# Fitting a nanobody to a proline-rich patch

How does a binder grip a surface made largely of loops? On this target, a PBP domain-containing protein from Gammaproteobacteria, the site mixes proline rings and other nonpolar groups with serines, charged side chains and exposed backbone. A binder has to cover the greasy parts while making up for the water it strips from the polar ones.

The target sequence: MERVRFIIFCLICQLSPLSQAVELIAHPSVPVDTLSATAARNIFTMRTLYWPSGRPIKVFVLSDENALHQQFSKTSLHVFPYKLRRIWDRNIYSGTGEAPITVDSEEEMLKAISSSPGAIGYANKGNDNVRIIKID

The starting binder, a nanobody of 118 residues: EVKLVESGGGLVQPGGSLRLSCAASGFPFGRSAMGWYRQTPGKQRDLVADITPSGFTFYGDSVKGRFTISRDNTKNTVYLQMNSLKPEDTAVYYCAALQQSLNGTAYWGQGTQVTVSS

Co-folded model of the target and the binder:
Amino acid sequence: MERVRFIIFCLICQLSPLSQAVELIAHPSVPVDTLSATAARNIFTMRTLYWPSGRPIKVFVLSDENALHQQFSKTSLHVFPYKLRRIWDRNIYSGTGEAPITVDSEEEMLKAISSSPGAIGYANKGNDNVRIIKID
Amino acid sequence: EVKLVESGGGLVQPGGSLRLSCAASGFPFGRSAMGWYRQTPGKQRDLVADITPSGFTFYGDSVKGRFTISRDNTKNTVYLQMNSLKPEDTAVYYCAALQQSLNGTAYWGQGTQVTVSS
């Protein structure tokens, strides 16, 4: 009984703290170290379409129901996920803009970002093939 | 006013080396990404290399392993070391200031000619 209580206590300690910010990630060709929350929001709502170099921004997202997407939208962009969906749907149906490219998983996100010049997305943790952008 | 002054271009034989310099003034250099681009007549301007304020670098595929971008924030200067030059590297090379703010614009130097021929 004491070994089981000790194990449970150690597992709780190992899980804490589990709260960490979602990482904003980009293709290494993106010449940006830091973005404001407002600048990131303008990118993901498709208001800002080009990097300062003139290269088109390629925006990748996970599905609306994905927990990482919901966390990123709320905590990094300060926008509810349903508002992002409404903006994107309006762009498509009105023919006045575009929507982000949807990928099926965080693993596919990392692959898409690392292989697409000008790409930006998010992940719980980046890898050596992507650039991490700080959000101020 | 923003000023970008390139130097170090010239004529060089294949396999040779050149070092380009770009002296910058009129903006917060330490907060700006800097880049080198090149253009041949009738073609679009191509990225050669860029470097962020924190020192992260990126290179175009055709120059990776031969060219090195660096910056000296105390001198407000960005450099391009070009080794193992090929005739395909012949172009006008432009220095660019790429602001971190997406509301900013890119600023360009006047360019310096690099010619690689026997």
């Amino acid at each position: 009984m004491e070994r089981v209580r000790f194990i449970i206590f150690c597992l709780i300690c190992q899980l804490s703290p589990l709260s960490q910010a979602v990482e904003l990630i980009a293709h290494p060709s993106v010449p940006v170290d830091t973005l404001s929350a407002t600048a990131a929001r303008n990118i993901f709502t498709m208001r800002t379409l080009y990097w300062p170099s003139g290269r088109p921004i390629k925006v990748f997202v996970l599905s609306d129901e994905n927990a990482l997407h919901q966390q990123f939208s709320k905590t990094s962009l300060h926008v509810f996920p349903y508002k992002l969906r409404r903006i994107w749907d309006r762009n498509i149906y009105s023919g006045t803009g575009e929507a982000p490219i949807t990928v099926d998983s965080e693993e596919e996100m990392l692959k898409a970002i690392s292989s697409s010049p000008g790409a930006i997305g998010y992940a719980n943790k980046g890898n050596d093939n992507v650039r991490i952008i700080k959000i101020d | 006013e923003v000023k970008l002054v390139e130097s170090g271009g010239g004529l060089v034989q294949p396999g040779g080396s050149l070092r380009l310099s770009c002296a910058a003034s009129g903006f917060p250099f330490g907060r700006s990404a800097m880049g080198w681009y090149r253009q041949t007549p009738g073609k679009q301007r191509d990225l050669v290399a860029d470097i962020t304020p924190s020192g992260f670098t990126f290179y175009g595929d055709s120059v990776k392993g031969r060219f090195t971008i660096s910056r000296d924030n105390t001198k407000n200067t960005v450099y391009l070391q070009m080794n193992s030059l090929k005739p395909e590297d012949t172009a006008v090379y432009y220095c660019a200031a790429l602001q971190q703010s997406l509301n900013g614009t890119a600023y360009w130097g006047q360019g310096t000619q690099v010619t690689v021929s026997s």

Residues are numbered sequentially along each chain, with no antibody numbering scheme. Each candidate is an edit to the working design, meaning the best one so far, and is judged against it. All structures and outcomes here are computed predictions, and none has been checked by measurement.

## 1. S54K

Ser54, in the binder's CDR2 loop, hydrogen-bonds to the target's Asp33 through both its backbone and its side chain. Is predicted binding preserved, improved or reduced following S54K?

Greatly reduced. The model finds no reliable arrangement for the complex. Lysine might seem a natural partner for aspartate, but its long, flexible chain probably cannot reproduce serine's close hydrogen bond. Ser54 stays.

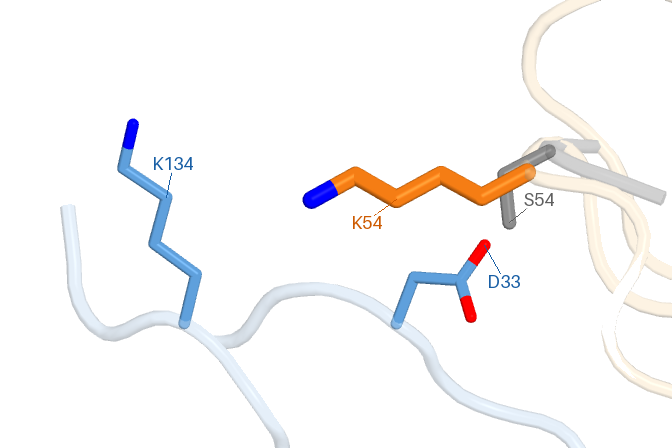
S54K beside target Asp33 and Lys134, with the old side chain in gray, the new one in orange and target residues in blue. Each close-up shows one of several predicted models, with close polar atoms joined by dashes; the text counts only contacts that most of the models share.

## 2. L98D

The binder's Leu98, in CDR3, rests against target Pro31, Pro52 and Ser53. What is the call on L98D: keep, cut or indifferent?

Cut, since predicted binding worsens sharply. The candidate has no dependable pose. Proline rings offer nothing to a negative charge, so aspartate likely pays to shed its water while also giving up leucine's nonpolar contact.

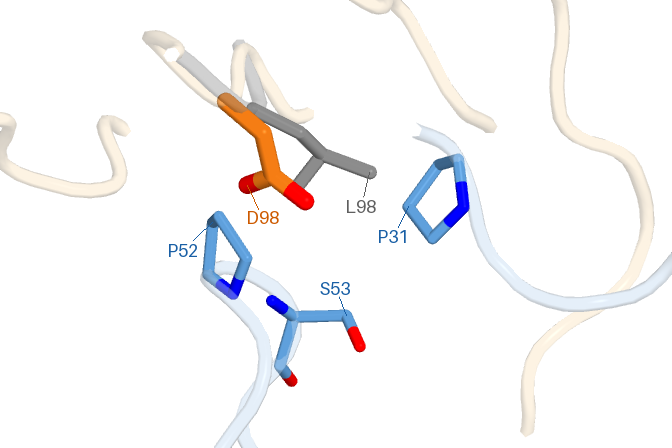
L98D laid onto the working design's pose, with target Pro31, Pro52 and Ser53.

## 3. F58L

Phe58 in the binder's CDR2 lies along target His27, Pro28 and Ser29. Would the F58L candidate bind more weakly than the working design, or more strongly?

Much more weakly, the model predicts, and it can no longer place the binder with confidence. Leucine is still hydrophobic, which suggests that this stretch of loop needs the breadth or flatness of an aromatic ring. Phe58 is retained.

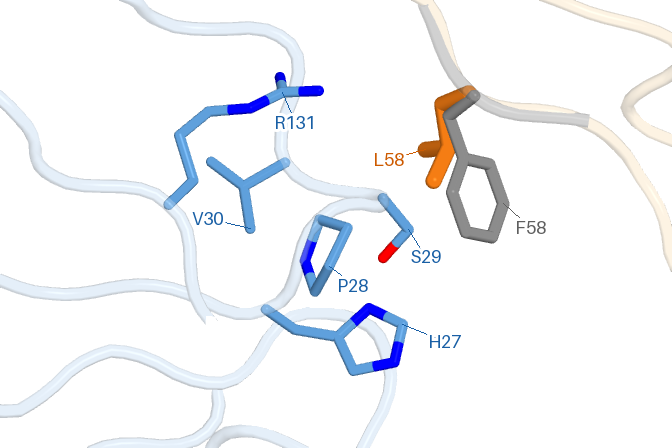
F58L superimposed on the working design's pose, near target His27, Pro28 and Ser29.

## 4. T52S

The binder's Thr52, also in CDR2, sits against target Pro31 and Asp33 and hydrogen-bonds to the aspartate. What is the verdict on T52S: tighter, looser or the same?

Far looser, by prediction, with no convincing docked structure. Serine keeps the hydroxyl but lacks threonine's methyl group, which may both fill space beside the target and hold the hydroxyl in position. The edit is dropped.

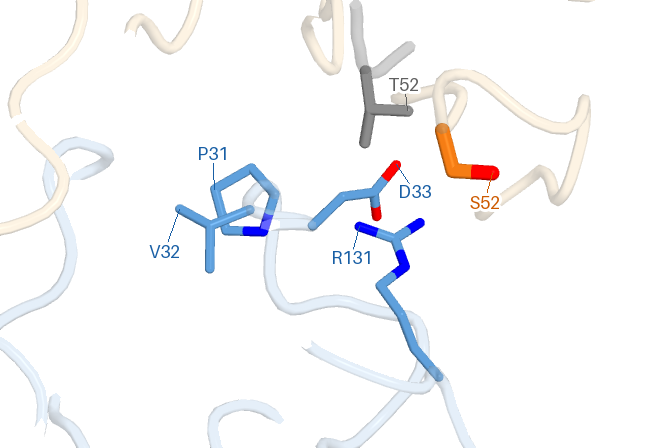
T52S with target Pro31, Val32 and Asp33.

## 5. F56Y

Phe56 in the binder's CDR2 only grazes target Asp33 and Arg131. Does F56Y impair binding?

No, it improves predicted binding. Tyr56 now settles against target Arg131. The edit keeps an aromatic ring and adds a hydroxyl, a combination that plausibly suits a charged, polar neighbor better than phenylalanine does. This candidate becomes the working design.

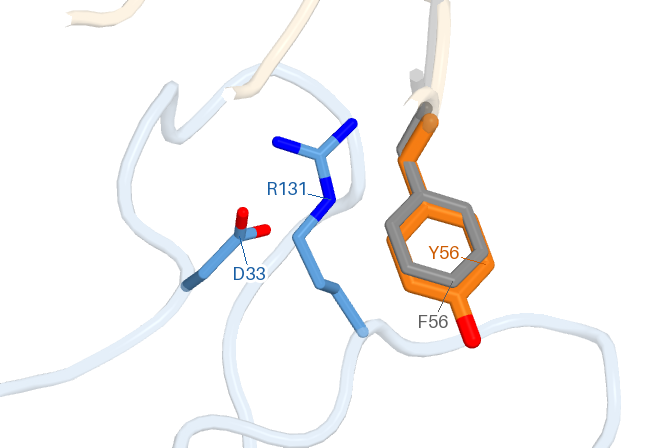
F56Y with target Asp33 and Arg131.

## 6. F58A

With Tyr56 in place, the binder's Phe58 still covers target His27, Pro28 and Ser29. What should we expect F58A to do to binding strength, if anything?

It is expected to weaken it severely. The binder's placement becomes uncertain, probably because alanine's lone methyl group leaves bare the surface that the ring covers. The working design is unchanged.

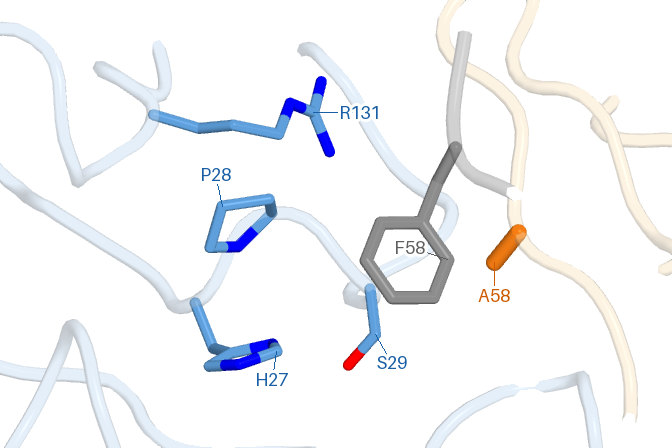
F58A with target His27, Pro28, Ser29 and Arg131.

## 7. A106M

Ala106, in the binder's CDR3, makes only glancing contact with target Pro52. Does A106M preserve, improve or reduce binding?

It reduces computed binding by a wide margin. No trustworthy pose emerges to show why. One possibility is that a light contact does not mean spare room, and methionine crowds the target loop or the binder's own CDR3. Alanine stays.

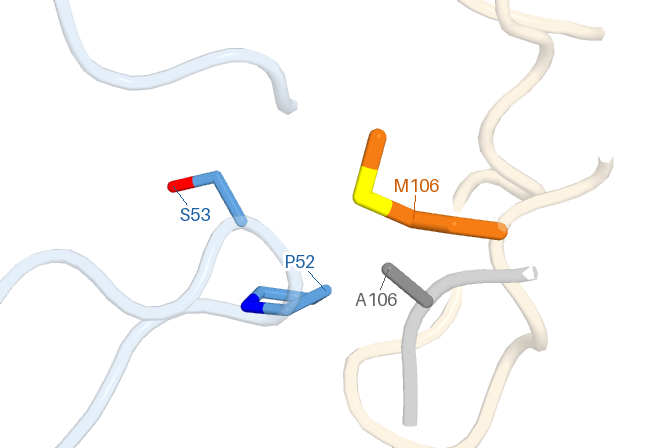
A106M with target Pro52 and Ser53.

## 8. Q100R

In the working design, Gln100 of CDR3 leans on target Val32 and hydrogen-bonds to the backbone of target Pro31 and Asp33. Is Q100R one to keep, one to cut or a matter of indifference?

One to cut: modelled binding is far worse, and the complex has no well-defined geometry. Glutamine's amide can both donate and accept hydrogen bonds. Arginine's side chain is longer and only donates, so it likely cannot match this backbone, despite the aspartate nearby.

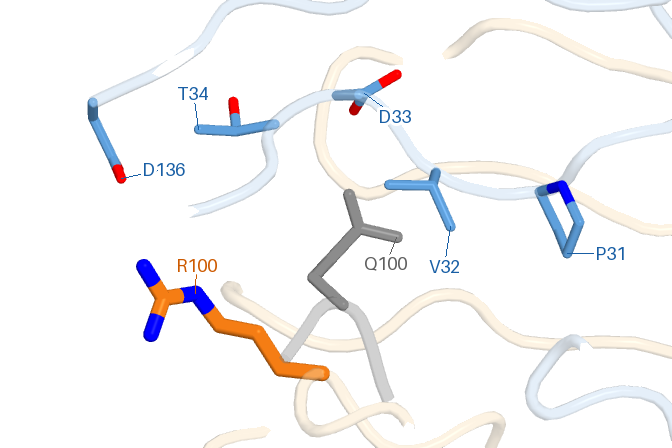
Q100R with target Pro31, Val32, Asp33 and Thr34.

## 9. F58S

F58S puts a small polar side chain where the binder's ring meets target His27, Pro28 and Ser29. Would this candidate bind more weakly or more strongly than the working design?

Far more weakly, according to the model, which cannot settle on a binding mode. A hydroxyl could in principle pair with the target's histidine or serine, but that seems a poor exchange for the ring's broad contact. The edit is discarded.

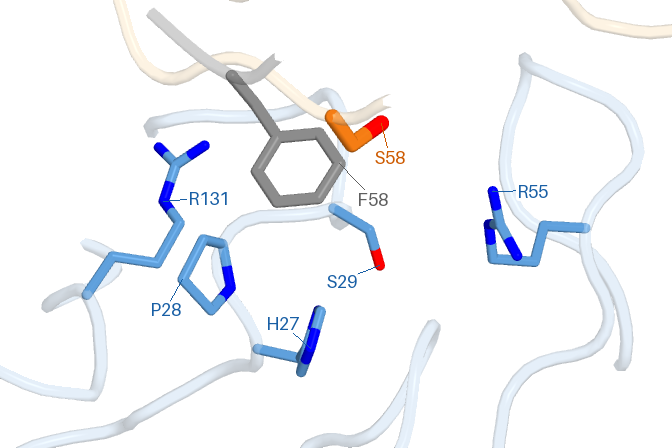
F58S with target His27, Pro28, Ser29, Arg55 and Arg131.

## 10. F58L

Leucine again replaces the binder's Phe58 against target His27, Pro28 and Ser29, this time in a design carrying Tyr56. Is binding with F58L tighter, looser or the same?

Much looser in the prediction, again without a credible pose. The nearby tyrosine apparently cannot make up for the missing ring, and Phe58 remains.

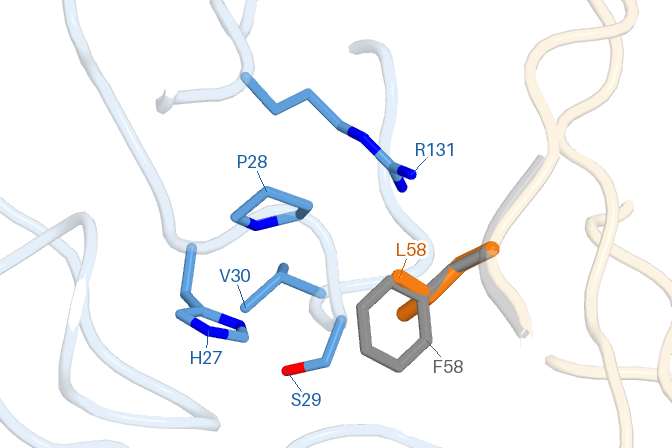
F58L laid onto the working design's pose, with target His27, Pro28, Ser29 and Val30.

## 11. Y56R

The binder's Tyr56 lies against target Arg131. Does Y56R impair binding?

Yes, predicted binding is badly impaired, and the new contacts cannot be assigned with confidence. The edit removes a ring and puts a positive charge beside another, so repulsion is a likely contributor. Of the residues tried here, tyrosine fares best and arginine worst, with phenylalanine between them. Tyr56 is kept.

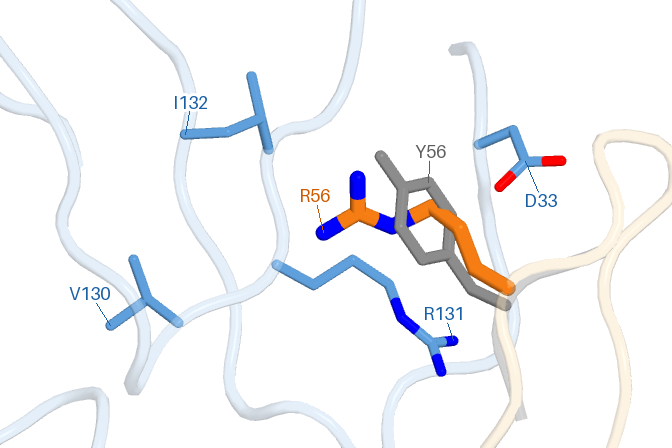
Y56R with target Asp33, Val130, Arg131 and Ile132.

## 12. D50S

Asp50, in the binder's CDR2, just brushes target Ser29 and Pro31. What, if anything, should D50S do to the strength of binding?

It is predicted to strengthen it greatly. Ser50 touches the same target residues just as lightly, so its own contacts do not explain the gain. New hydrogen bonds appear elsewhere: binder Tyr56 reaches the backbone of target Pro28, and binder Ala106 pairs backbone to backbone with target Pro52.

Perhaps the aspartate is partly buried without a compensating charge, or repels target Asp33. A smaller, neutral serine would remove that cost and could let the surrounding loops seat better. D50S joins F56Y in the working design.

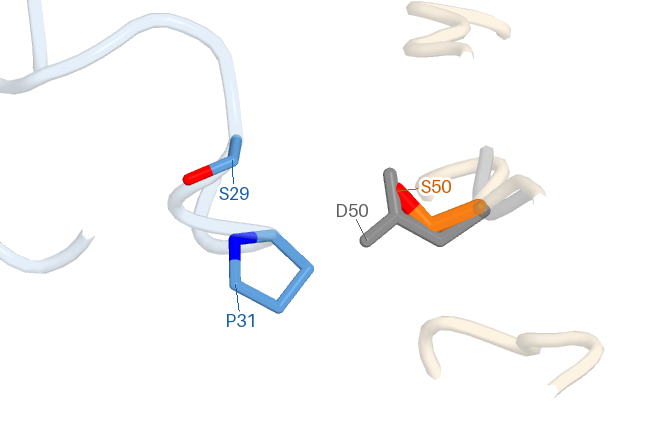
D50S with target Ser29 and Pro31.

## 13. F58L

In the binder carrying Ser50 and Tyr56, Phe58 keeps its contacts with target His27, Pro28 and Ser29. Is binding preserved, improved or reduced following F58L in this setting?

Heavily reduced, the model predicts, leaving the binder's position unresolved. Leucine fares poorly in all three backgrounds, which points to a local need for the ring's shape. The working design keeps Phe58.

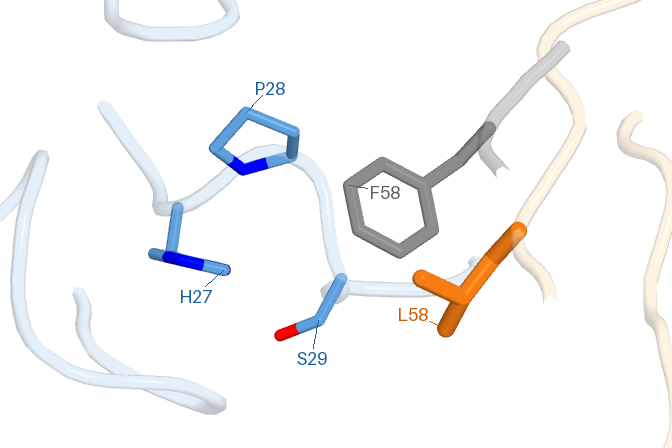
F58L with target His27, Pro28 and Ser29.

## 14. Q100R

The binder's Gln100 still contacts target Val32 and bonds to the backbone of target Pro31 and Asp33. With Ser50 present, what is the call on Q100R: keep, cut or indifferent?

Cut. Computed binding falls steeply, and no reliable complex forms in the model. Arginine loses with or without the binder's Asp50, which fits a local hydrogen-bonding mismatch with the target backbone.

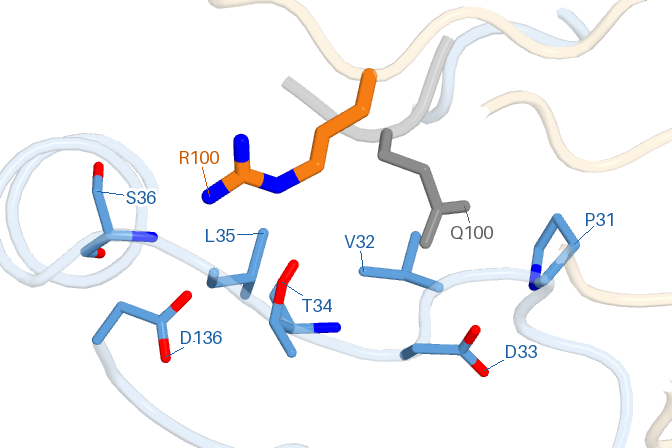
Q100R superimposed on the working design's pose, near target Pro31, Val32 and Asp33.

## 15. T52A

The binder's Thr52 continues to press against target Pro31 and Asp33, with a hydrogen bond to the latter. Would the T52A candidate be a weaker or a stronger binder than the working design?

A much weaker one, by prediction, with no clear docking position. Alanine lacks both the hydroxyl and the branched shape. Since serine also does poorly in the starting background, the position probably needs threonine's shape as well as its hydrogen bond. Thr52 stays.

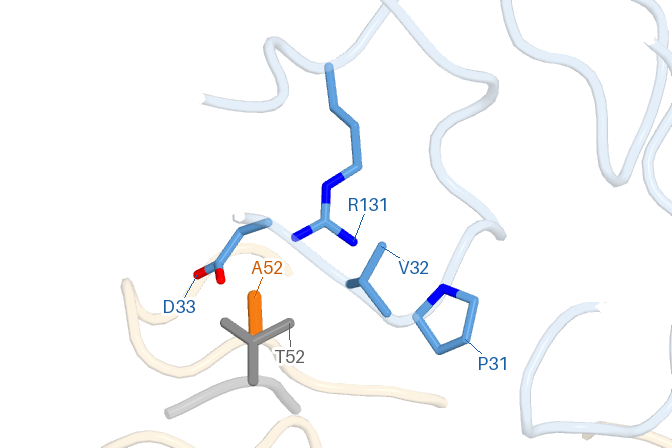
T52A with target Pro31, Val32, Asp33 and Arg131.

## What this target wants from a binder

The best design is candidate 12, which carries F56Y and D50S. It is predicted to bind far better than the starting nanobody, and its interface is modelled with confidence.

Its sequence: EVKLVESGGGLVQPGGSLRLSCAASGFPFGRSAMGWYRQTPGKQRDLVASITPSGYTFYGDSVKGRFTISRDNTKNTVYLQMNSLKPEDTAVYYCAALQQSLNGTAYWGQGTQVTVSS

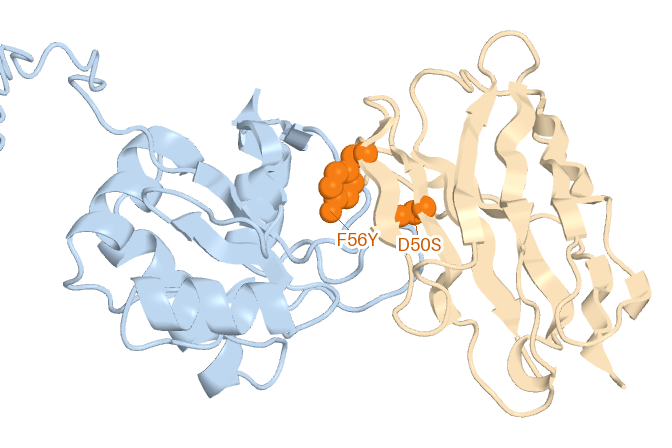
The whole final complex, with the target in pale blue, the binder in pale orange and the side chains changed by D50S and F56Y as orange spheres.

The predictions favor a binder that closely follows the target loop from His27 to Asp33. In CDR2, that means phenylalanine at position 58 to cover target His27, Pro28 and Ser29, and tyrosine at 56 to bridge target Pro28 and Arg131. Binder Thr52 and Ser54 supply short hydroxyl side chains for target Asp33, while position 50 does better with a small, neutral serine than with aspartate.

In CDR3, the predictions favor nonpolar leucine at 98 against target Pro31 and Ser53, glutamine at 100 to pair with the target backbone, and a small alanine at 106, where the two backbones meet. Binder Leu102 also lies against target Leu35, Ile43, Trp51 and Pro52, and binder Ala33 and Tyr37 touch target Pro31 and Ser53 respectively, but no candidate tests those positions.

The changes to avoid are shrinking binder Thr52 or Phe58, adding bulk at 106, and introducing charge at the contacts. Lysine at 54, arginine at 56 or 100 and aspartate at 98 all greatly weaken predicted binding, even where the target offers an opposite charge nearby. At the positions tried, the model prefers neutral side chains whose shapes and hydrogen bonds match the target's loops.